Engineer: This site mixes water-avoiding side chains on helices with a strand whose backbone can take hydrogen bonds, and charged groups lie among both. How does a nanobody satisfy all three? The target is the CXXX repeat peptide modification system protein from Bacillota, or possibly one domain of it.

Target sequence: MKEVGTLTQEECSHIEELLEKKIALENLLKILSERQKIYKKVNRDYKNIVEEYEKWWRDTSEKYMWESTENSFWSIDFKSRKVYLVDE

Starting nanobody: QVQLQESGGGLVQAGGSLRLSCTTSGFTSRIKVISWFRQAPGEEREFVGAIKTSDGSTDYADSVKGRFTISRDNAKNTFYLQMNSLKTEDTAVYYCAARVLVPNLDGYRVSFHYWGQGTQVTVSS

In silico complex, binder last:
Amino acid sequence: MKEVGTLTQEECSHIEELLEKKIALENLLKILSERQKIYKKVNRDYKNIVEEYEKWWRDTSEKYMWESTENSFWSIDFKSRKVYLVDE
Amino acid sequence: QVQLQESGGGLVQAGGSLRLSCTTSGFTSRIKVISWFRQAPGEEREFVGAIKTSDGSTDYADSVKGRFTISRDNAKNTFYLQMNSLKTEDTAVYYCAARVLVPNLDGYRVSFHYWGQGTQVTVSS
Repeated sequence: MKEVGTLTQEECSHIEELLEKKIALENLLKILSERQKIYKKVNRDYKNIVEEYEKWWRDTSEKYMWESTENSFWSIDFKSRKVYLVDE
Repeated sequence: QVQLQESGGGLVQAGGSLRLSCTTSGFTSRIKVISWFRQAPGEEREFVGAIKTSDGSTDYADSVKGRFTISRDNAKNTFYLQMNSLKTEDTAVYYCAARVLVPNLDGYRVSFHYWGQGTQVTVSS
């Protein structure tokens, strides 16, 4: 894997928070019945978080213009805040 | 978030065996790859091997092929590194790392890496 950039602390903390919220809401939706009133609120919150998550990736990749290839991934290392290009 | 904790390190004589454990917690169902790395003092972190959670396929660095084996517990939260025929040059802090894939609607290919704190392995002659 190849290092292609480094995130600011604010950028890295932001995506980590969005990821945690996204996964938490996904897990909650798996156990809630669609008939429960709370389901609609949780689903709305989930859709908002997904939009913020997608926006973060879009904005950050456009800011930094990281190298990409057809069969590779951008990978964030939360310990170092580094971004890697990882081959599949 | 994914949390990783290594255990099972210690002192062992050359030619001996040791089994390391990596216990995972958090959103572990999204882990695609568990990897082992090692770092000797003054050296860069070195890839040891990896296991894909989808099918159990493994890959190893040339320096450990045939001696080290990665496996997964049937209870699913623990991954093992079985180290056989240990050499003094295997002395290092061993880390497990998780690569987590999260779908992205805009089609970006993205993932995240999480690291454990490490466990010391010392091989004496």

Analyst: Largely through its CDR3 loop, at the outset. All structures and binding changes here are computed, not measured. Numbering is sequential along each chain, with no antibody scheme, and each trial modifies the template, meaning the best design so far.

Engineer: Tell me whether the A50L variant gains or loses affinity.

Analyst: It loses predicted affinity. Ala50 in CDR2 has no stable contact with the target, and the leucine variant cannot be placed reliably, so contacts don't explain the loss.

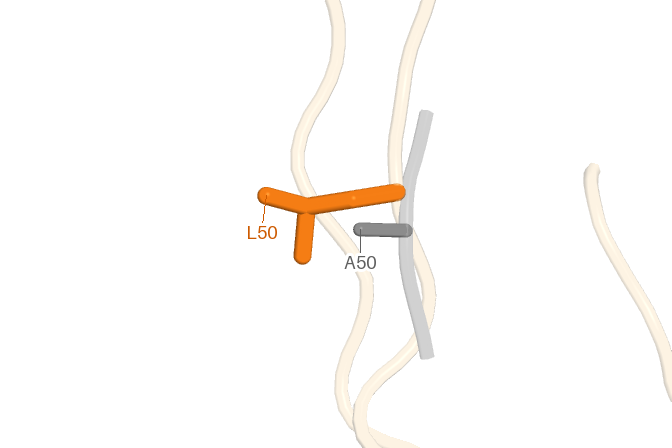
A50L, with no target residue near enough to draw; close-ups show old side chains in gray, new ones in orange and target residues in blue. The close-ups each come from a single predicted structure, whose polar contacts are dashed; some don't hold up in repeat predictions, and the text doesn't count them.

Engineer: How does A50L+H113F change binding?

Analyst: It erodes predicted binding. His113 in CDR3 hydrogen-bonds to the target's Ser75, rests against Asp77 and pairs its backbone with Ile76 and Phe78. Phenylalanine cannot make that side-chain bond, but the complex is uncertain, and A50L is unfavorable even alone.

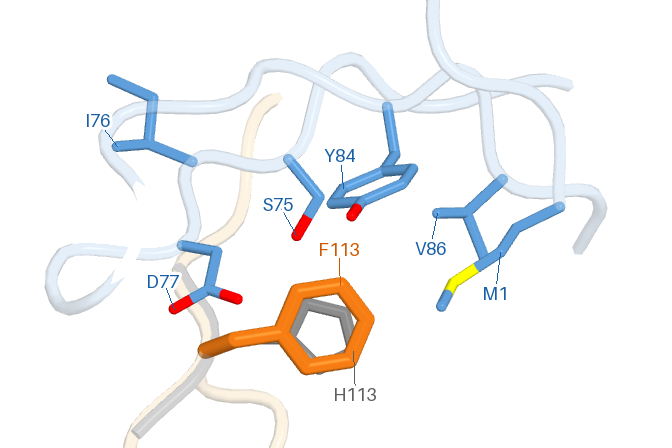
H113F beside target Met1, Ser75, Ile76, Asp77 and Tyr84.

Engineer: Would skipping H113L+Y114V mean missing a better binder?

Analyst: No, modelled binding declines sharply. Leucine gives up histidine's bond to target Ser75, while valine replaces a ring that lies against target Phe78. Either could matter; no dependable arrangement emerges to tell them apart.

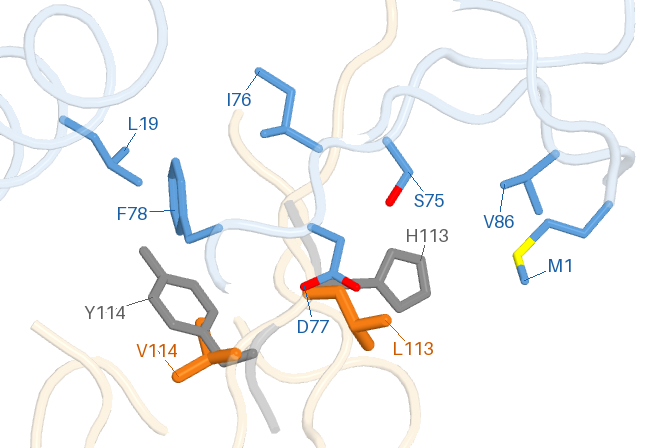
H113L+Y114V with target Leu19, Ser75, Asp77 and Phe78.

Engineer: Compared with the template, does D106R+Y108R+V110E gain or lose affinity?

Analyst: It is predicted to lose a great deal. Binder Asp106 forms a salt bridge with target Arg58, Tyr108 leans on target Trp57, Arg58 and Trp74, and Val110 also meets Trp57. The new contacts are unresolved, but charges beside tryptophans, and arginine facing arginine, are plausible costs.

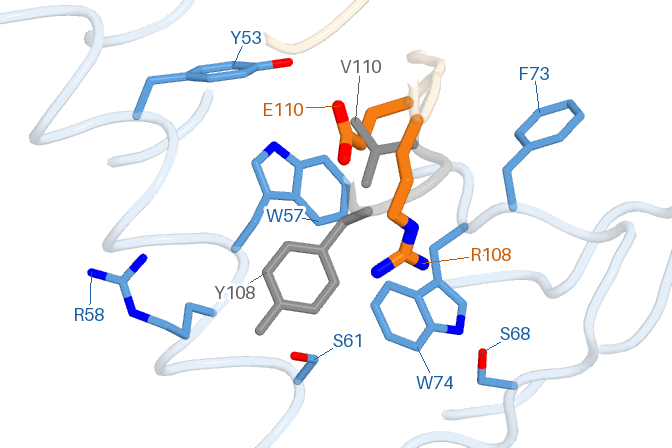
V110E and Y108R near target Trp57, Arg58 and Trp74.

Engineer: Is the interaction likely to be reinforced by V102I?

Analyst: No, it is expected to be badly undermined. Binder Val102 nestles among the target's helical residues Leu19, Lys22 and Tyr53. Isoleucine adds only one carbon, which suggests a tight space, though no trustworthy structure confirms a clash.

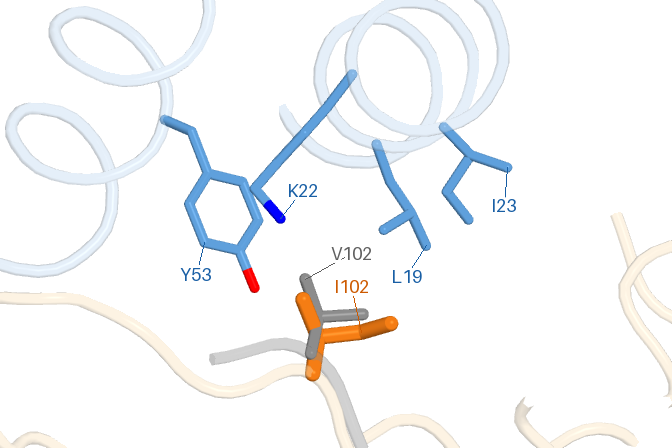
V102I among target Leu19, Lys22, Ile23 and Tyr53.

Engineer: Does Y114H gain or lose affinity?

Analyst: It loses heavily in the prediction. Binder Tyr114 lies against target Phe78, and the histidine variant finds no convincing fit. A smaller, more polar ring probably covers that phenylalanine less well.

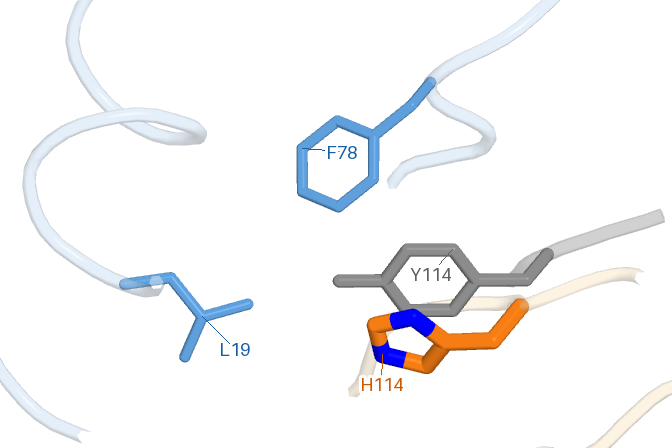
Y114H beside target Leu19 and Phe78.

Engineer: What does D106Y+S111F do to binding?

Analyst: It greatly erodes computed binding. Binder Ser111 pairs its backbone with target Trp74 and Ile76 and hydrogen-bonds to Ser75. A bulky ring may disrupt that pairing, while tyrosine at 106 forfeits the salt bridge to target Arg58. The variant's geometry remains uncertain.

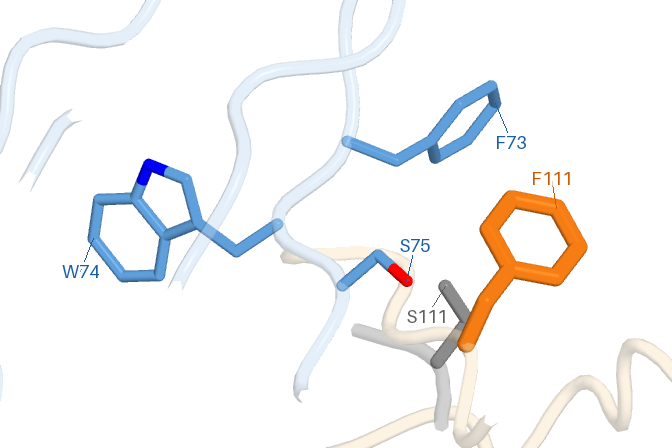
S111F alongside target Phe73, Trp74 and Ser75.

Engineer: If I leave out L101T+R109F, do I miss a better binder?

Analyst: No, predicted binding falls steeply. Both original side chains touch target Phe73, and Arg109 also bonds to the backbone of target Ser72 and forms a salt bridge with Glu88. Threonine offers less nonpolar surface and phenylalanine no charge, but without a reliable complex these are only possible causes.

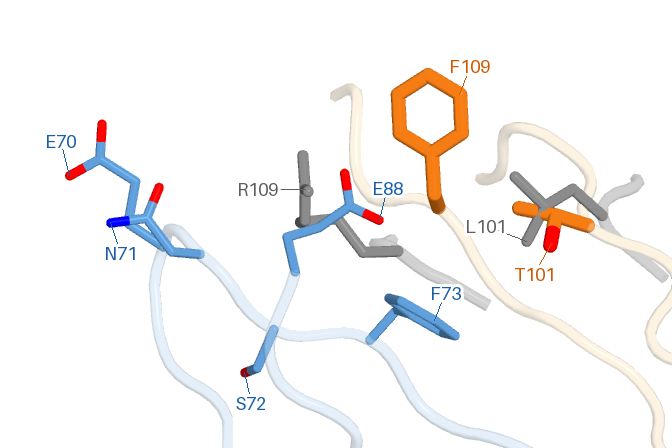
R109F and L101T near target Ser72, Phe73 and Glu88.

Engineer: Does A50L+R99L+H113F gain or lose affinity against the template?

Analyst: It gains a great deal of predicted affinity and becomes the template. In CDR3, Arg99 only grazes target Phe73, Ser75 and Val86, whereas Leu99 settles against them. Phe113 gives up the hydrogen bonds to target Ser75 and Phe78, keeps the backbone bond to Ile76, and lies against Met1, Ser75, Ile76, Asp77 and Tyr84. Leu50 just brushes target Met1. Elsewhere, binder Glu44 gains a salt bridge to target Lys82, and packing on target Ile23 is lost.

Since A50L+H113F fares worse without it, R99L makes the difference in this combination. Leucine probably suits this largely nonpolar strand surface better than a charge does. Whether it needs the other two replacements is unknown.

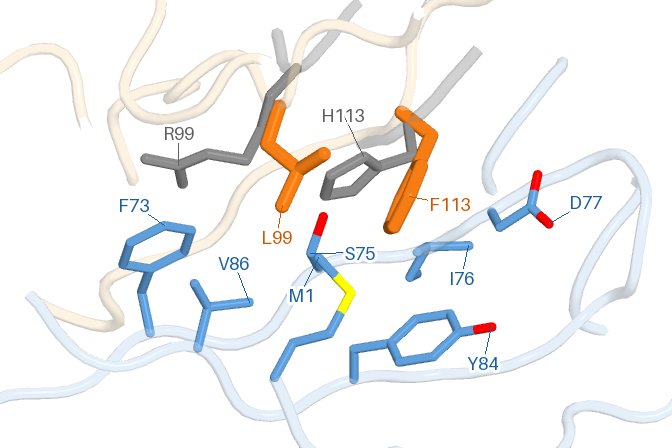
H113F and R99L with target Met1, Phe73, Ser75, Tyr84 and Val86.

Engineer: Is N104S likely to reinforce the interaction?

Analyst: Yes, the prediction is a stronger interaction, and Ser104 joins the template. Asn104 both presses on target Glu54 and hydrogen-bonds to it; serine keeps just the bond. The shorter side chain may make it with less crowding.

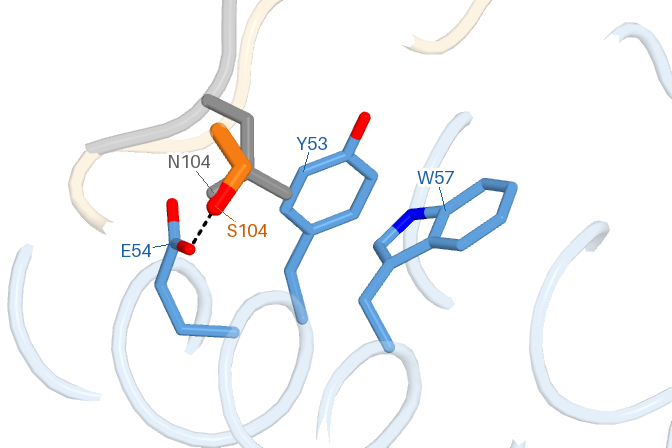
N104S beside target Tyr53, Glu54 and Trp57.

Engineer: Tell me whether S35T+R109Y+F112M gains or loses affinity.

Analyst: Its computed affinity drops sharply. Binder Phe112 fills a pocket formed by target Ile15, Leu19, Tyr53, Trp57, Ile76 and Phe78, which flexible methionine may fill poorly. Tyr109 cannot keep the salt bridge to target Glu88, and Ser35 in CDR1 only skims target Met1. With no credible placement for the variant, the blame stays undivided.

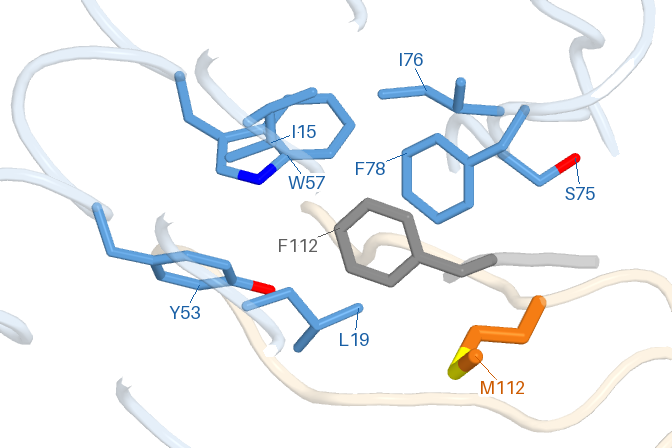
F112M amid target Ile15, Leu19, Tyr53, Trp57, Ile76 and Phe78.

Engineer: Briefly, how does S104D+S111T change binding?

Analyst: It weakens modelled binding. Thr111 retains most of serine's strand contacts. Asp104, however, loses the bond to target Glu54, and the backbones of binder Leu105 and Asp106 let go of Glu54 too. Repulsion between the acids is a likely cause, though neither replacement is tried alone.

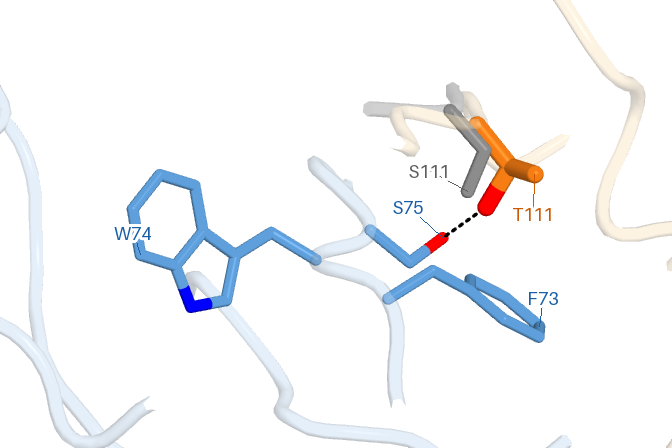
S111T alongside target Phe73, Trp74 and Ser75.

Engineer: Would dropping S35G+Y108G+S111G cost me a better binder?

Analyst: No, expected binding is far weaker. Gly111 keeps the backbone pairing but loses serine's side-chain hydrogen bonds and its contact with target Phe73. Gly35 and Gly108 make no lasting contacts, and the salt bridge to target Lys82 disappears. Three glycines may also loosen the binder, so I can't single one out.

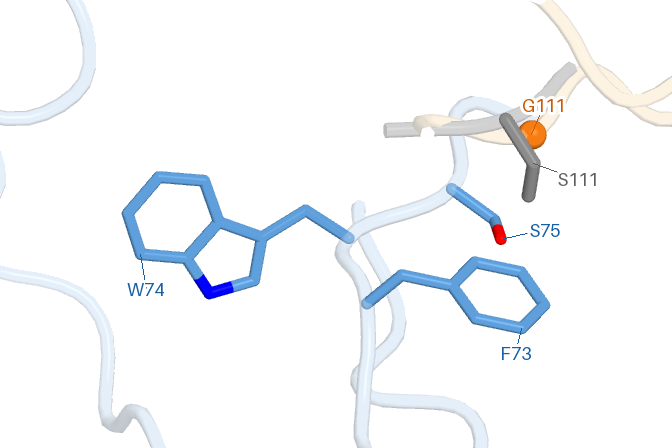
S111G alongside target Phe73, Trp74 and Ser75.

Engineer: Relative to the template, does F112L gain or lose affinity?

Analyst: It suffers a large predicted loss. Of the whole pocket that Phe112 reaches, leucine contacts only target Phe78, and binder Val102 comes away from target Leu19. Being hydrophobic is apparently insufficient here; the ring's size and shape seem to matter.

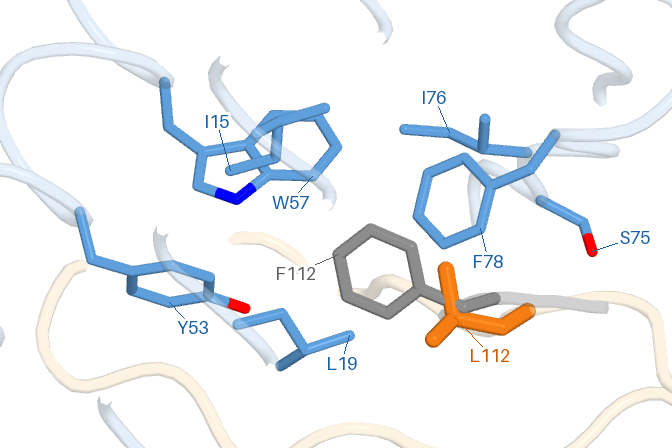
F112L amid target Ile15, Leu19, Tyr53, Trp57, Ile76 and Phe78.

Engineer: Is the interaction likely to be reinforced by D106A+Y108G?

Analyst: Yes, it is predicted to be reinforced, and both replacements enter the template. Asp106 has a salt bridge to target Arg58 but sits near the like charge of Glu54. Alanine keeps the backbone bond to Glu54 and tucks against Trp57 and Arg58. Gly108 surrenders tyrosine's contacts, while binder Ser104 now reaches target Trp57 and binder Val110 reaches target Trp74.

Relieved repulsion and a resettled loop may outweigh the losses, which include some packing on target Phe73. Y108G appears in both a losing and a winning combination, so its own effect is unclear.

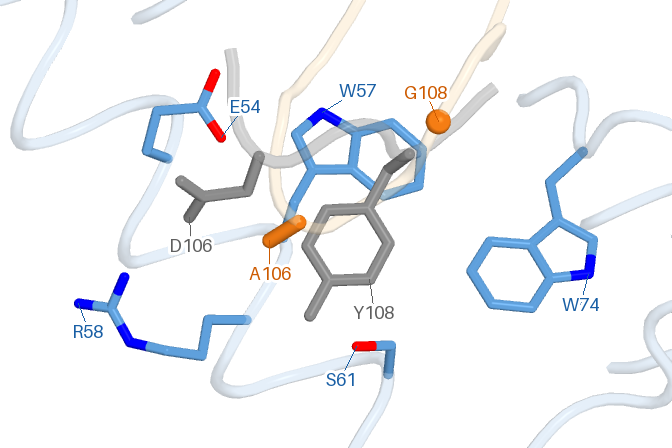
D106A+Y108G near target Glu54, Trp57, Arg58 and Trp74.

Engineer: Does P103I+G107R+V110E gain or lose affinity?

Analyst: It loses much of its predicted affinity. Binder Val110 rests on target Trp57 and Trp74, probably a poor setting for glutamate. Pro103 and Gly107 hardly meet the target but may shape the loop. The variant has no well-defined bound position to settle the question.

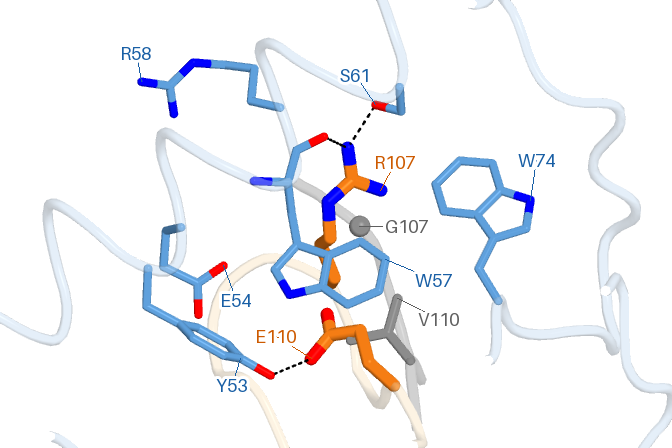
V110E and G107R near target Glu54, Trp57, Arg58 and Trp74.

Engineer: Which design comes out best overall?

Analyst: The one carrying A50L+R99L+N104S+D106A+Y108G+H113F. It is predicted to bind far better than the starting nanobody, and its interface is modelled with confidence.

Final sequence: QVQLQESGGGLVQAGGSLRLSCTTSGFTSRIKVISWFRQAPGEEREFVGLIKTSDGSTDYADSVKGRFTISRDNAKNTFYLQMNSLKTEDTAVYYCAALVLVPSLAGGRVSFFYWGQGTQVTVSS

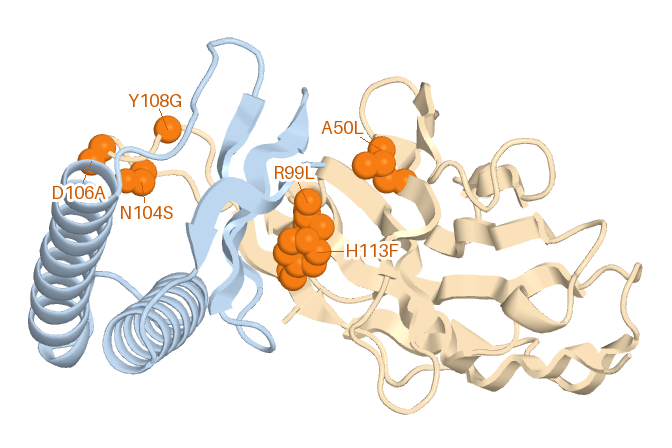
The final complex, with the target pale blue, the binder pale orange and side chains that differ from the start as orange spheres.

Engineer: What does this target want from a binder?

Analyst: The predictions favor a CDR3 that pairs with the target's strand while covering the nonpolar surface beside it. That means Phe112 in the pocket between helices and strand, a small Ser111 bonding to target Ser75, and Leu99 together with Phe113 over the strand surface. They also favor keeping Val102 against the helices, Tyr114 in place and, on evidence from combined replacements only, Val110 at the tryptophans and Arg109 opposite target Glu88. Near target Glu54 they prefer small, uncharged residues that preserve its hydrogen bonds: Ser104, and Ala106 accompanied by Gly108.

They disfavor leucine at binder position 112, histidine at 114 and even the modest extra bulk of isoleucine at 102. Acids at 104 or 110, and a large ring or glycine at 111, also look best avoided, though each appears only alongside other replacements.